Minibinder design against a hotdog fold thioesterase from Alphaproteobacteria

Target sequence: MSRMPSLAEVNAFFEEAFPGSGARPVITGMREDEAVARLEAGPQHLRPGNYVSGPTQMSLADTVTYVAIFTRIGITPMTVTTSLNMTFLRPLIADVVIAKASLLTLGRTLAVAEVEIRGEDSARPASHAVVTYAIPRKD

Starting binder sequence: SMEKMARKMFKAFLYELKRSGLKSKEELEQQLKNFFEFLGDFYFFRLYGKDKKKIEKELKKTEKKFEKEFKKFEKEYLKNN

Here is the predicted structure of the unmutated complex.
């Protein structure tokens, strides 16, 4: 139950959630309290000028936080993000977006993560988020 | 809730669209289509394991609300641009 899932298990979970979509995130890294997601941006992720949209960055922050939580408690479908505090530091112009989550805390009912989002070829984050999740009860 | 998050995303979408420099109704409608495709992906990802029919119903209900709000935004936007 508390064994960390493999990349293959997590990506299979995502593939079942988004069957056949070529525009879904792929989880490319996992270790205790950390997760990395990669997204090839398609038309639904872009705003005019080919900037990666705010909604896309918000969704990535939410997704990669899920995976960071999975590293501690296993694959657990979650229903509620209780807070997402997003700071957009600079425009994100990239064909490929990288999001990295690090758990700041994991309690019985609450998880908090820090997320940085950047273009694949950029060293500096385009945005930063603090994401808070309610953890579903096991009973 | 899913609707709470979806609304945050919609507000960010409108904010960005307001600053997009787009001039035509056709371009605005294409951006809304792109946003709804994204929103669908988000709903199905976040509600994995739940009744697919219920997810689709909830998504369509949310899209109707956003489309109604978008028509108001679009009218004002085209008037000012």
């Amino acid at each position: 139950m508390s064994r960390m899932p493999s990349l293959a298990e997590v990506n299979a979970f995502f593939e079942e959630a988004f069957p056949g979509s070529g525009a879904r995130p792929v989880i490319t890294g996992m270790r205790e309290d950390e997760a990395v997601a990669r997204l090839e941006a398609g038309p639904q992720h872009l705003r005019p000028g080919n900037y990666v949209s705010g909604p896309t960055q918000m969704s990535l922050a939410d997704t990669v936080t899920y995976v960071a939580i999975f590293t501690r408690i296993g694959i657990t479908p979650m229903t509620v993000t209780t807070s997402l505090n997003m700071t957009f530091l600079r425009p994100l112009i990239a064909d490929v977006v990288i999001a990295k989550a690090s758990l700041l805390t994991l309690g019985r009912t609450l998880a908090v993560a820090e997320v940085e989002i950047r273009g694949e070829d950029s060293a500096r984050p385009a945005s930063h988020a603090v994401v808070t999740y309610a953890i579903p009860r096991k009973d | 809730s899913m609707e709470k998050m979806a609304r945050k995303m919609f507000k960010a979408f409108l904010y960005e669209l307001k600053r997009s420099g787009l001039k035509s109704k056709e371009e605005l409608e294409q951006q809304l289509k792109n946003f709804f495709e994204f929103l669908g992906d988000f709903y199905f990802f976040r509600l994995y394991g739940k009744d697919k029919k219920k997810i689709e119903k909830e998504l369509k209900k949310t899209e109707k609300k956003f489309e109604k709000e978008f028509k108001k935004f679009e009218k004002e936007y085209l008037k000012n641009n």

All structures and binding outcomes here were computed, and none has been checked by experiment.

Trial 1. E16→R + F35→Y + R46→L was predicted to diminish binding greatly, leaving no reliable pose. Binder E16, in helix 1, had lain against target R47 and S53 and hydrogen-bonded to the G54 backbone. In helix 2, F35 had contacted target P55, and R46 had formed a salt bridge with target D62. Placing arginine beside arginine and removing that bridge were both plausible liabilities, though neither was tested alone.

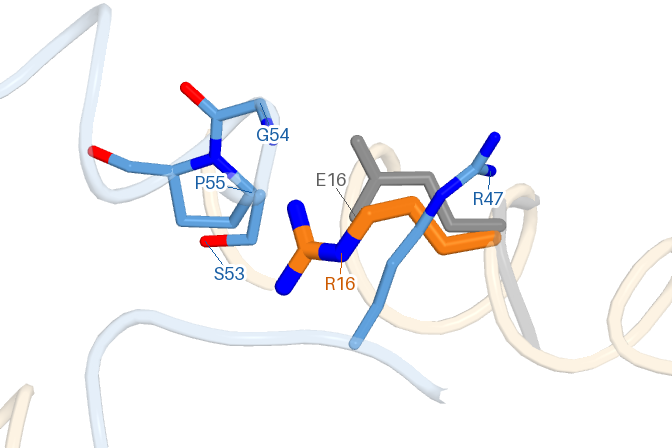
E16→R laid onto the earlier pose near target R47, S53, G54 and P55, with the old side chain gray, the new one orange and target residues blue. The close-ups each come from a single predicted structure, whose polar contacts are dashed; the text goes by what most predictions agree on, which may be fewer bonds.

Trial 2. F42→M made a much poorer predicted binder, with no dependable placement. The helix 2 phenylalanine had only grazed target F18, S59 and D62, so its contacts did not explain the size of the loss. Its rigid ring may have supported the surrounding packing.

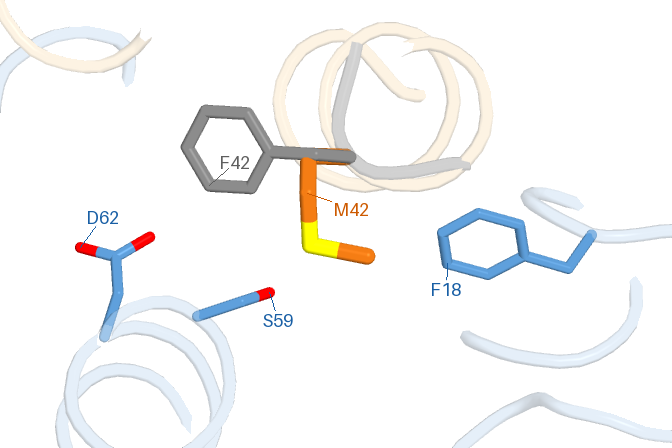
F42→M laid onto the earlier pose near target F18, S59 and D62.

Trial 3. With A12→S + E16→S + F42→L, the design was predicted to bind far worse and could not be placed reliably. Binder A12, in helix 1, had rested on target P55 and M58, a nonpolar patch probably ill-suited to a hydroxyl. Serine also lacked the reach and charge of binder E16, and the F42 ring was again removed. The starting design remained the current lead.

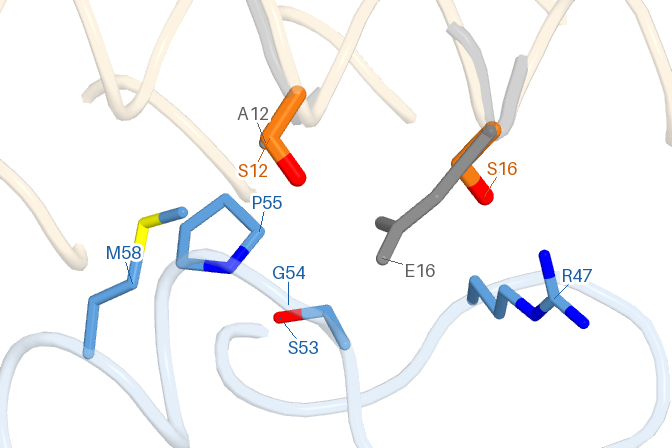
E16→S and A12→S laid onto the earlier pose near target R47, S53, G54, P55 and M58.

Trial 4. K50→T was predicted to boost binding greatly and became the current lead. Neither residue at this binder loop position made steady contact with the target. Elsewhere, binder E16 gained a salt bridge with target R47, while binder F38 and D41 lost their packing against target Q44 and F18, respectively. The benefit was presumably indirect, perhaps a loop adjustment that changed how the helices sat.

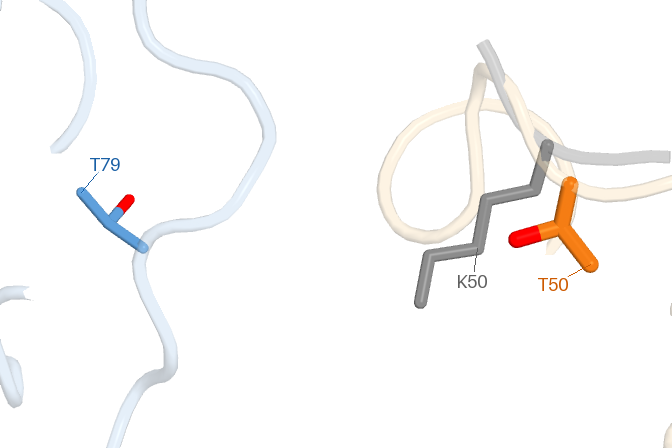
K50→T near target T79.

Trial 5. Y48→K gave a far poorer predicted binder. The loop tyrosine had packed against target F13, E16 and A17 and hydrogen-bonded to that glutamate, whereas lysine found no steady partner. The pose shifted, and binder K8 lost its hydrogen bond to the target L84 backbone, while binder F44 and F45 left target P19 and A17. In this design, the ring seemed to anchor the loop.

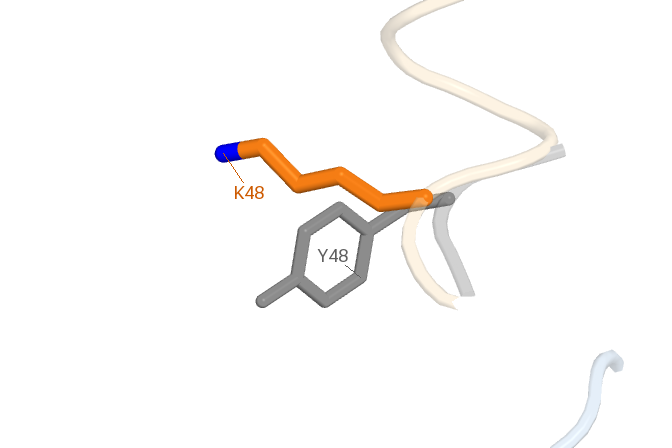
Y48→K with the old binder laid onto the new pose and no target residue close enough to be drawn.

Trial 6. K8→F + F35→H + Y48→Q was predicted to bind much worse, and no credible pose emerged. Phenylalanine could not supply the hydrogen bond from binder K8, in helix 1, to the target L84 backbone. Histidine offered target P55 a more polar surface, and glutamine removed the loop's aromatic contact with target F13. Any of these could have contributed.

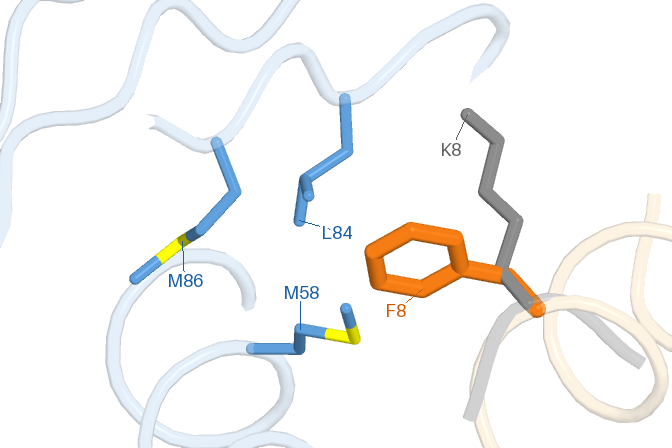
K8→F laid onto the earlier pose near target M58, L84 and M86.

Trial 7. K8→M was predicted to diminish binding sharply, with the pose left uncertain. Methionine resembles lysine in length and flexibility but lacks its charged amino group. This single edit therefore suggested that the polar tip, which had bonded to the target L84 backbone, mattered beyond filling space.

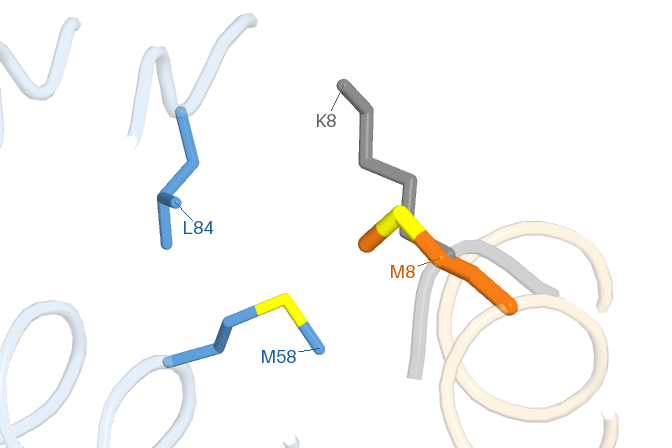
K8→M near target M58 and L84.

Trial 8. D41→E + F44→A + R46→Y yielded a much poorer predicted binder without a reliable pose. In helix 2, binder D41 and F44 had contacted target P19, and D41 had hydrogen-bonded to target S21. Binder R46 had paired with target D62 and bonded to T81 and the T79 backbone. Neutral tyrosine was unlikely to reproduce that network, although the longer acid or the missing F44 ring could also have hurt.

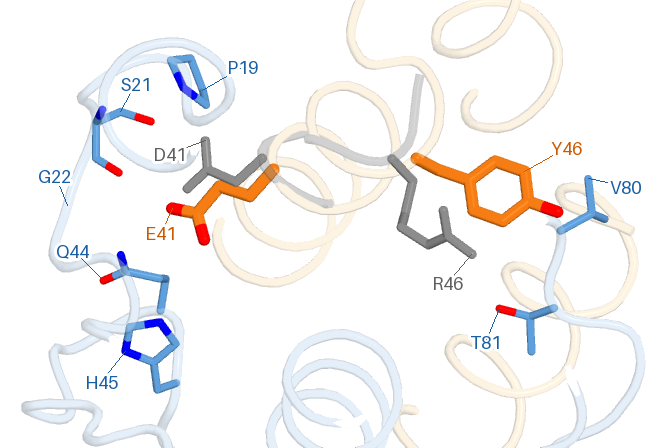
R46→Y and D41→E laid onto the earlier pose near target P19, S21, Q44, V80 and T81.

Trial 9. After K8→Y + L22→N + E37→R, the design was predicted to bind far worse and had no trustworthy placement. Tyrosine can donate a hydrogen bond, but its rigid ring may not have reached the target L84 backbone as lysine had. Asparagine made the loop residue that had touched target P48 polar. Binder E37, in helix 2, had no steady target contact to lose. The current lead still carried only K50→T.

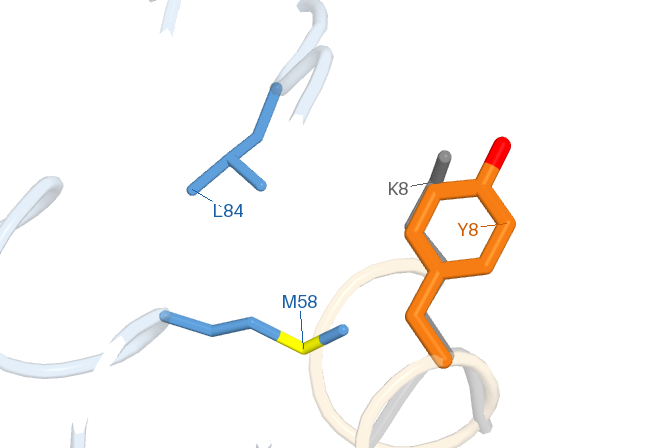
K8→Y laid onto the earlier pose near target M58 and L84.

Trial 10. F38→M + Y48→K + E58→F produced a better predicted binder, which became the current lead. In helix 2, methionine kept the contact with target P55, gave up T56 and S59, and reached Q44. Binder K48 now packed against target F13, F14 and E16, forming a salt bridge with the glutamate. Position 58, in helix 3, stayed clear of the target, while binder K8 gained packing against target M58. Since Y48→K alone had been unfavorable, its accompanying edits probably allowed a seating in which lysine could engage.

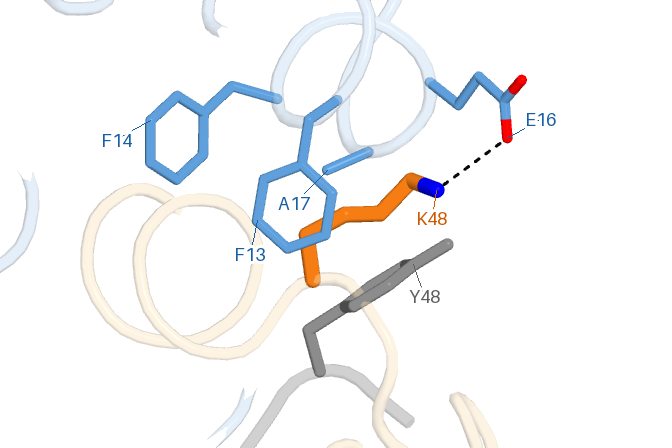
Y48→K near target F13, F14, E16 and A17.

Trial 11. S1→F was predicted to diminish binding greatly. The binder's N-terminal serine had merely brushed target V80 and T81. Phenylalanine packed against both, and binder R46 gained a hydrogen bond to target T81. These added contacts left the predicted loss unexplained.

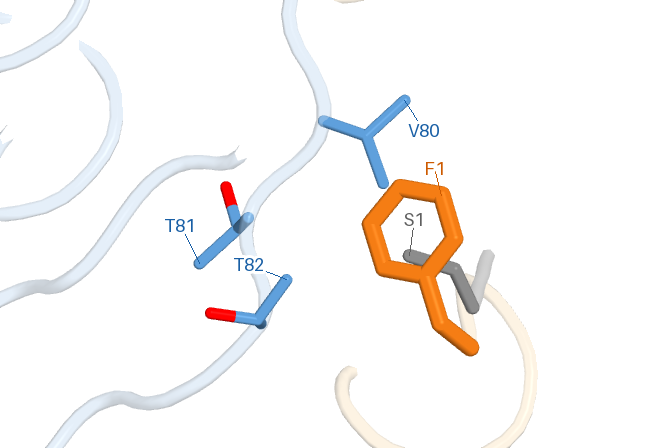
S1→F near target V80, T81 and T82.

Trial 12. N34→D + F45→K was a far poorer predicted binder and lacked a dependable pose. Both positions lay in helix 2, where N34 had touched target P43 and Q44, and F45 had sat against target F14, P25 and T63. Putting a charge into that largely nonpolar site was a likely cost, but the aspartate's share could not be separated.

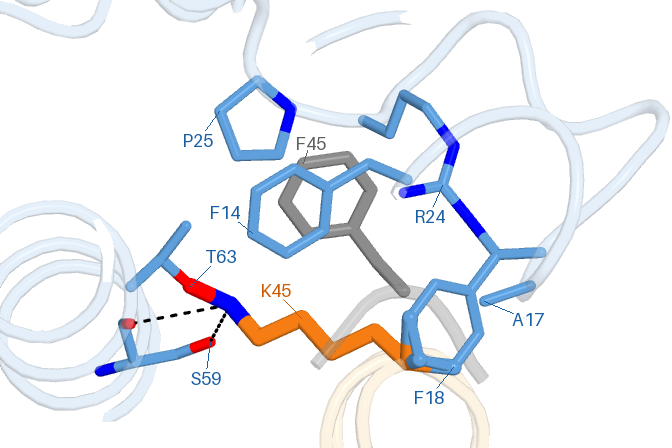
F45→K laid out near target F14, A17, F18, R24, P25, S59 and T63.

Trial 13. F45→I left predicted binding about the same and was not carried forward. Isoleucine kept the contact with target F14 and traded P25 and T63 for R24. Together with the preceding trial, this suggested that the site favored hydrophobic bulk without strictly needing a ring.

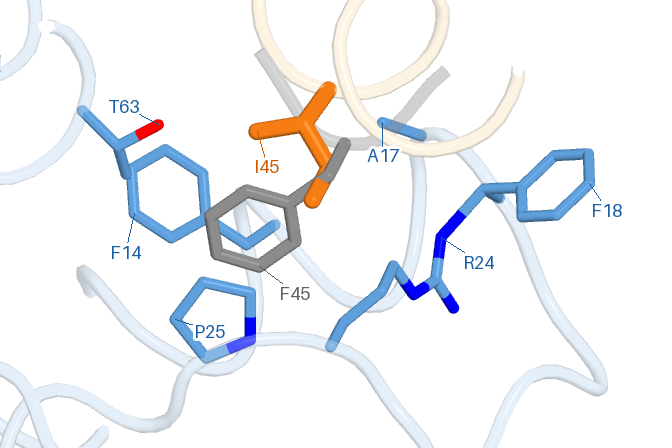
F45→I near target F14, R24, P25 and T63.

Trial 14. K8→R + M9→I was predicted to bind worse. Arginine preserved the hydrogen bond to the target L84 backbone but lost the packing against M58. Next to it in helix 1, isoleucine held target P55 and M58 but no longer reached S59, and binder M5 lost contact with target D62. The unbranched lysine and methionine apparently fitted better as a pair.

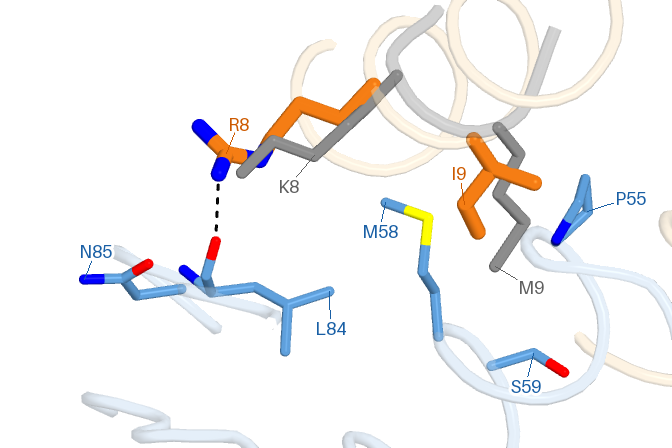
M9→I and K8→R near target P55, M58, S59 and L84.

Trial 15. S20→Y + F42→R was predicted to diminish binding severely, and the binder could not be placed reliably. The small loop serine had rested on target P48, where tyrosine may have been too bulky. Binder F42 had by now packed against target S59 and D62. Arginine might in principle have paired with that aspartate, but like the methionine and leucine tried earlier, it lacked the aromatic ring.

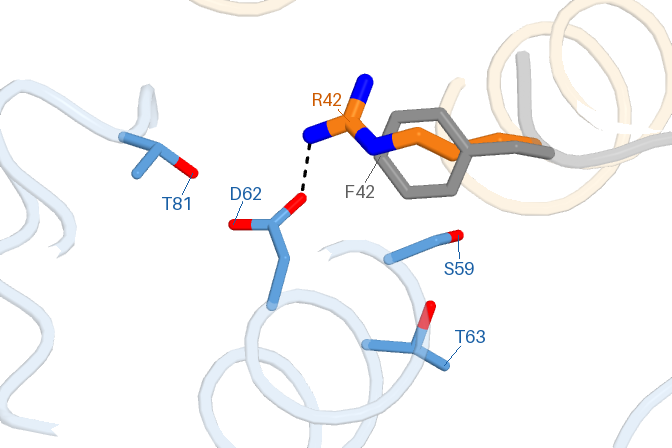
F42→R near target S59, D62, T63 and T81.

Trial 16. R19→H + D41→G was predicted to boost binding and became the current lead. Position 19, in helix 1, had no steady target contact before or after. Glycine gave up the hydrogen bond from binder D41 to target Q44 and only skimmed target F18. Meanwhile, binder K4 gained packing against target T82, and binder M5 and F42 against target V80. Removing the aspartate may have let the helices settle closer, though neither edit was isolated.

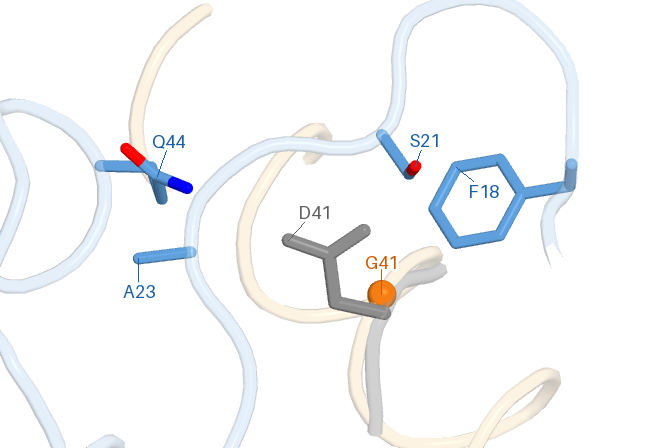
D41→G near target F18, S21, A23 and Q44.

Trial 17. L47→D + G49→R gave a poorer predicted binder. Leucine, at the end of helix 2, had lightly touched target M78, T79 and V80, whereas aspartate made no steady contact. The loop arginine reached target P77 and M78, but the recently gained packing against target T82 and V80 disappeared. A charge beside this partly nonpolar stretch, or the loss of glycine's flexibility, may have unseated the binder there.

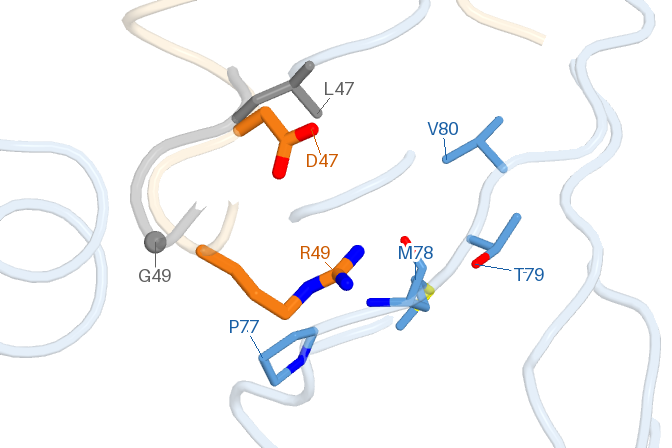
G49→R and L47→D near target P77, M78, T79 and V80.

Trial 18. With E16→D + L17→M, the design was predicted to bind much worse. Aspartate retained the salt bridge with target R47 but lost the S53 contact and the hydrogen bond to the G54 backbone. Methionine, also in helix 1, packed against target P48, which leucine had only grazed. Binder K4, K8 and Y43 lost packing against target T82, M58 and V80, respectively. Glutamate's reach seemed to matter along with its charge, although the methionine could have contributed.

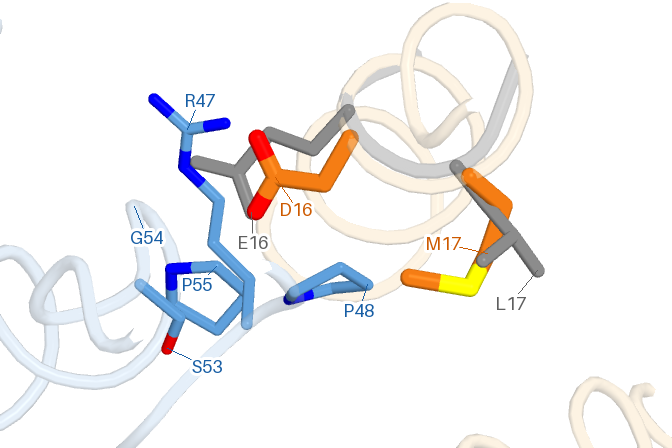
E16→D and L17→M near target R47, P48, S53, G54 and P55.

The best design overall came from trial 16 and carried R19→H + F38→M + D41→G + Y48→K + K50→T + E58→F. It was predicted to bind far better than the start, with a confidently modelled interface.

Final binder sequence: SMEKMARKMFKAFLYELKHSGLKSKEELEQQLKNFFEMLGGFYFFRLKGTDKKKIEKFLKKTEKKFEKEFKKFEKEYLKNN

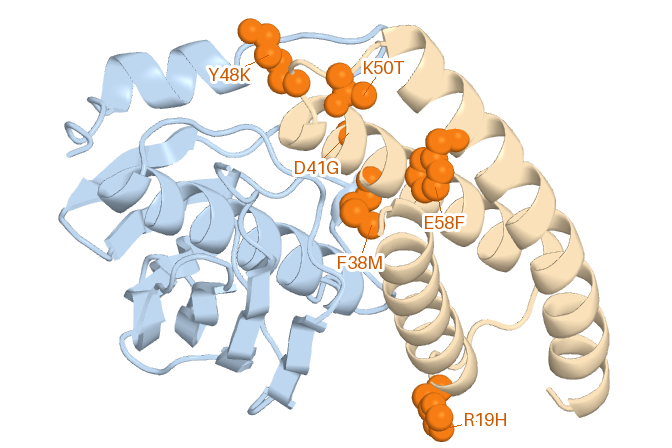
The whole final complex, with the target pale blue, the binder pale orange and side chains that differ from the start shown as orange spheres.

The predictions favored a nonpolar core bordered by well-placed charges. Binder M9, A12, F35 and M38 covered target P55, with M9 and A12 also meeting M58, while binder S20, L22 and Q31 surrounded target P48. Position 42 favored phenylalanine against target S59, D62 and V80. Position 45 accepted phenylalanine or isoleucine beside target F14.

Among the charged positions, the models favored lysine at binder 8 for the target L84 backbone, glutamate at 16 for target R47 and the G54 backbone, and arginine at 46 for target D62, Y133 and the M78 and T79 backbone. The evidence at 16 and 46 came only from combined edits. Lysine at 48 suited target F13, F14 and E16, but only once F38→M + E58→F accompanied it. Threonine at 50 was favored despite making no steady contact, and glycine at 41 was compatible with the best packing.

The predictions argued against removing the charged tip at binder 8, losing the ring at 42 or placing phenylalanine at the N-terminus. Less directly, they disfavored shortening or reversing the charge at 16, neutralizing 46, and adding charge at 45 or 47. A new local contact was no assurance of better predicted binding, particularly when packing against target V80 and T82 was lost in exchange.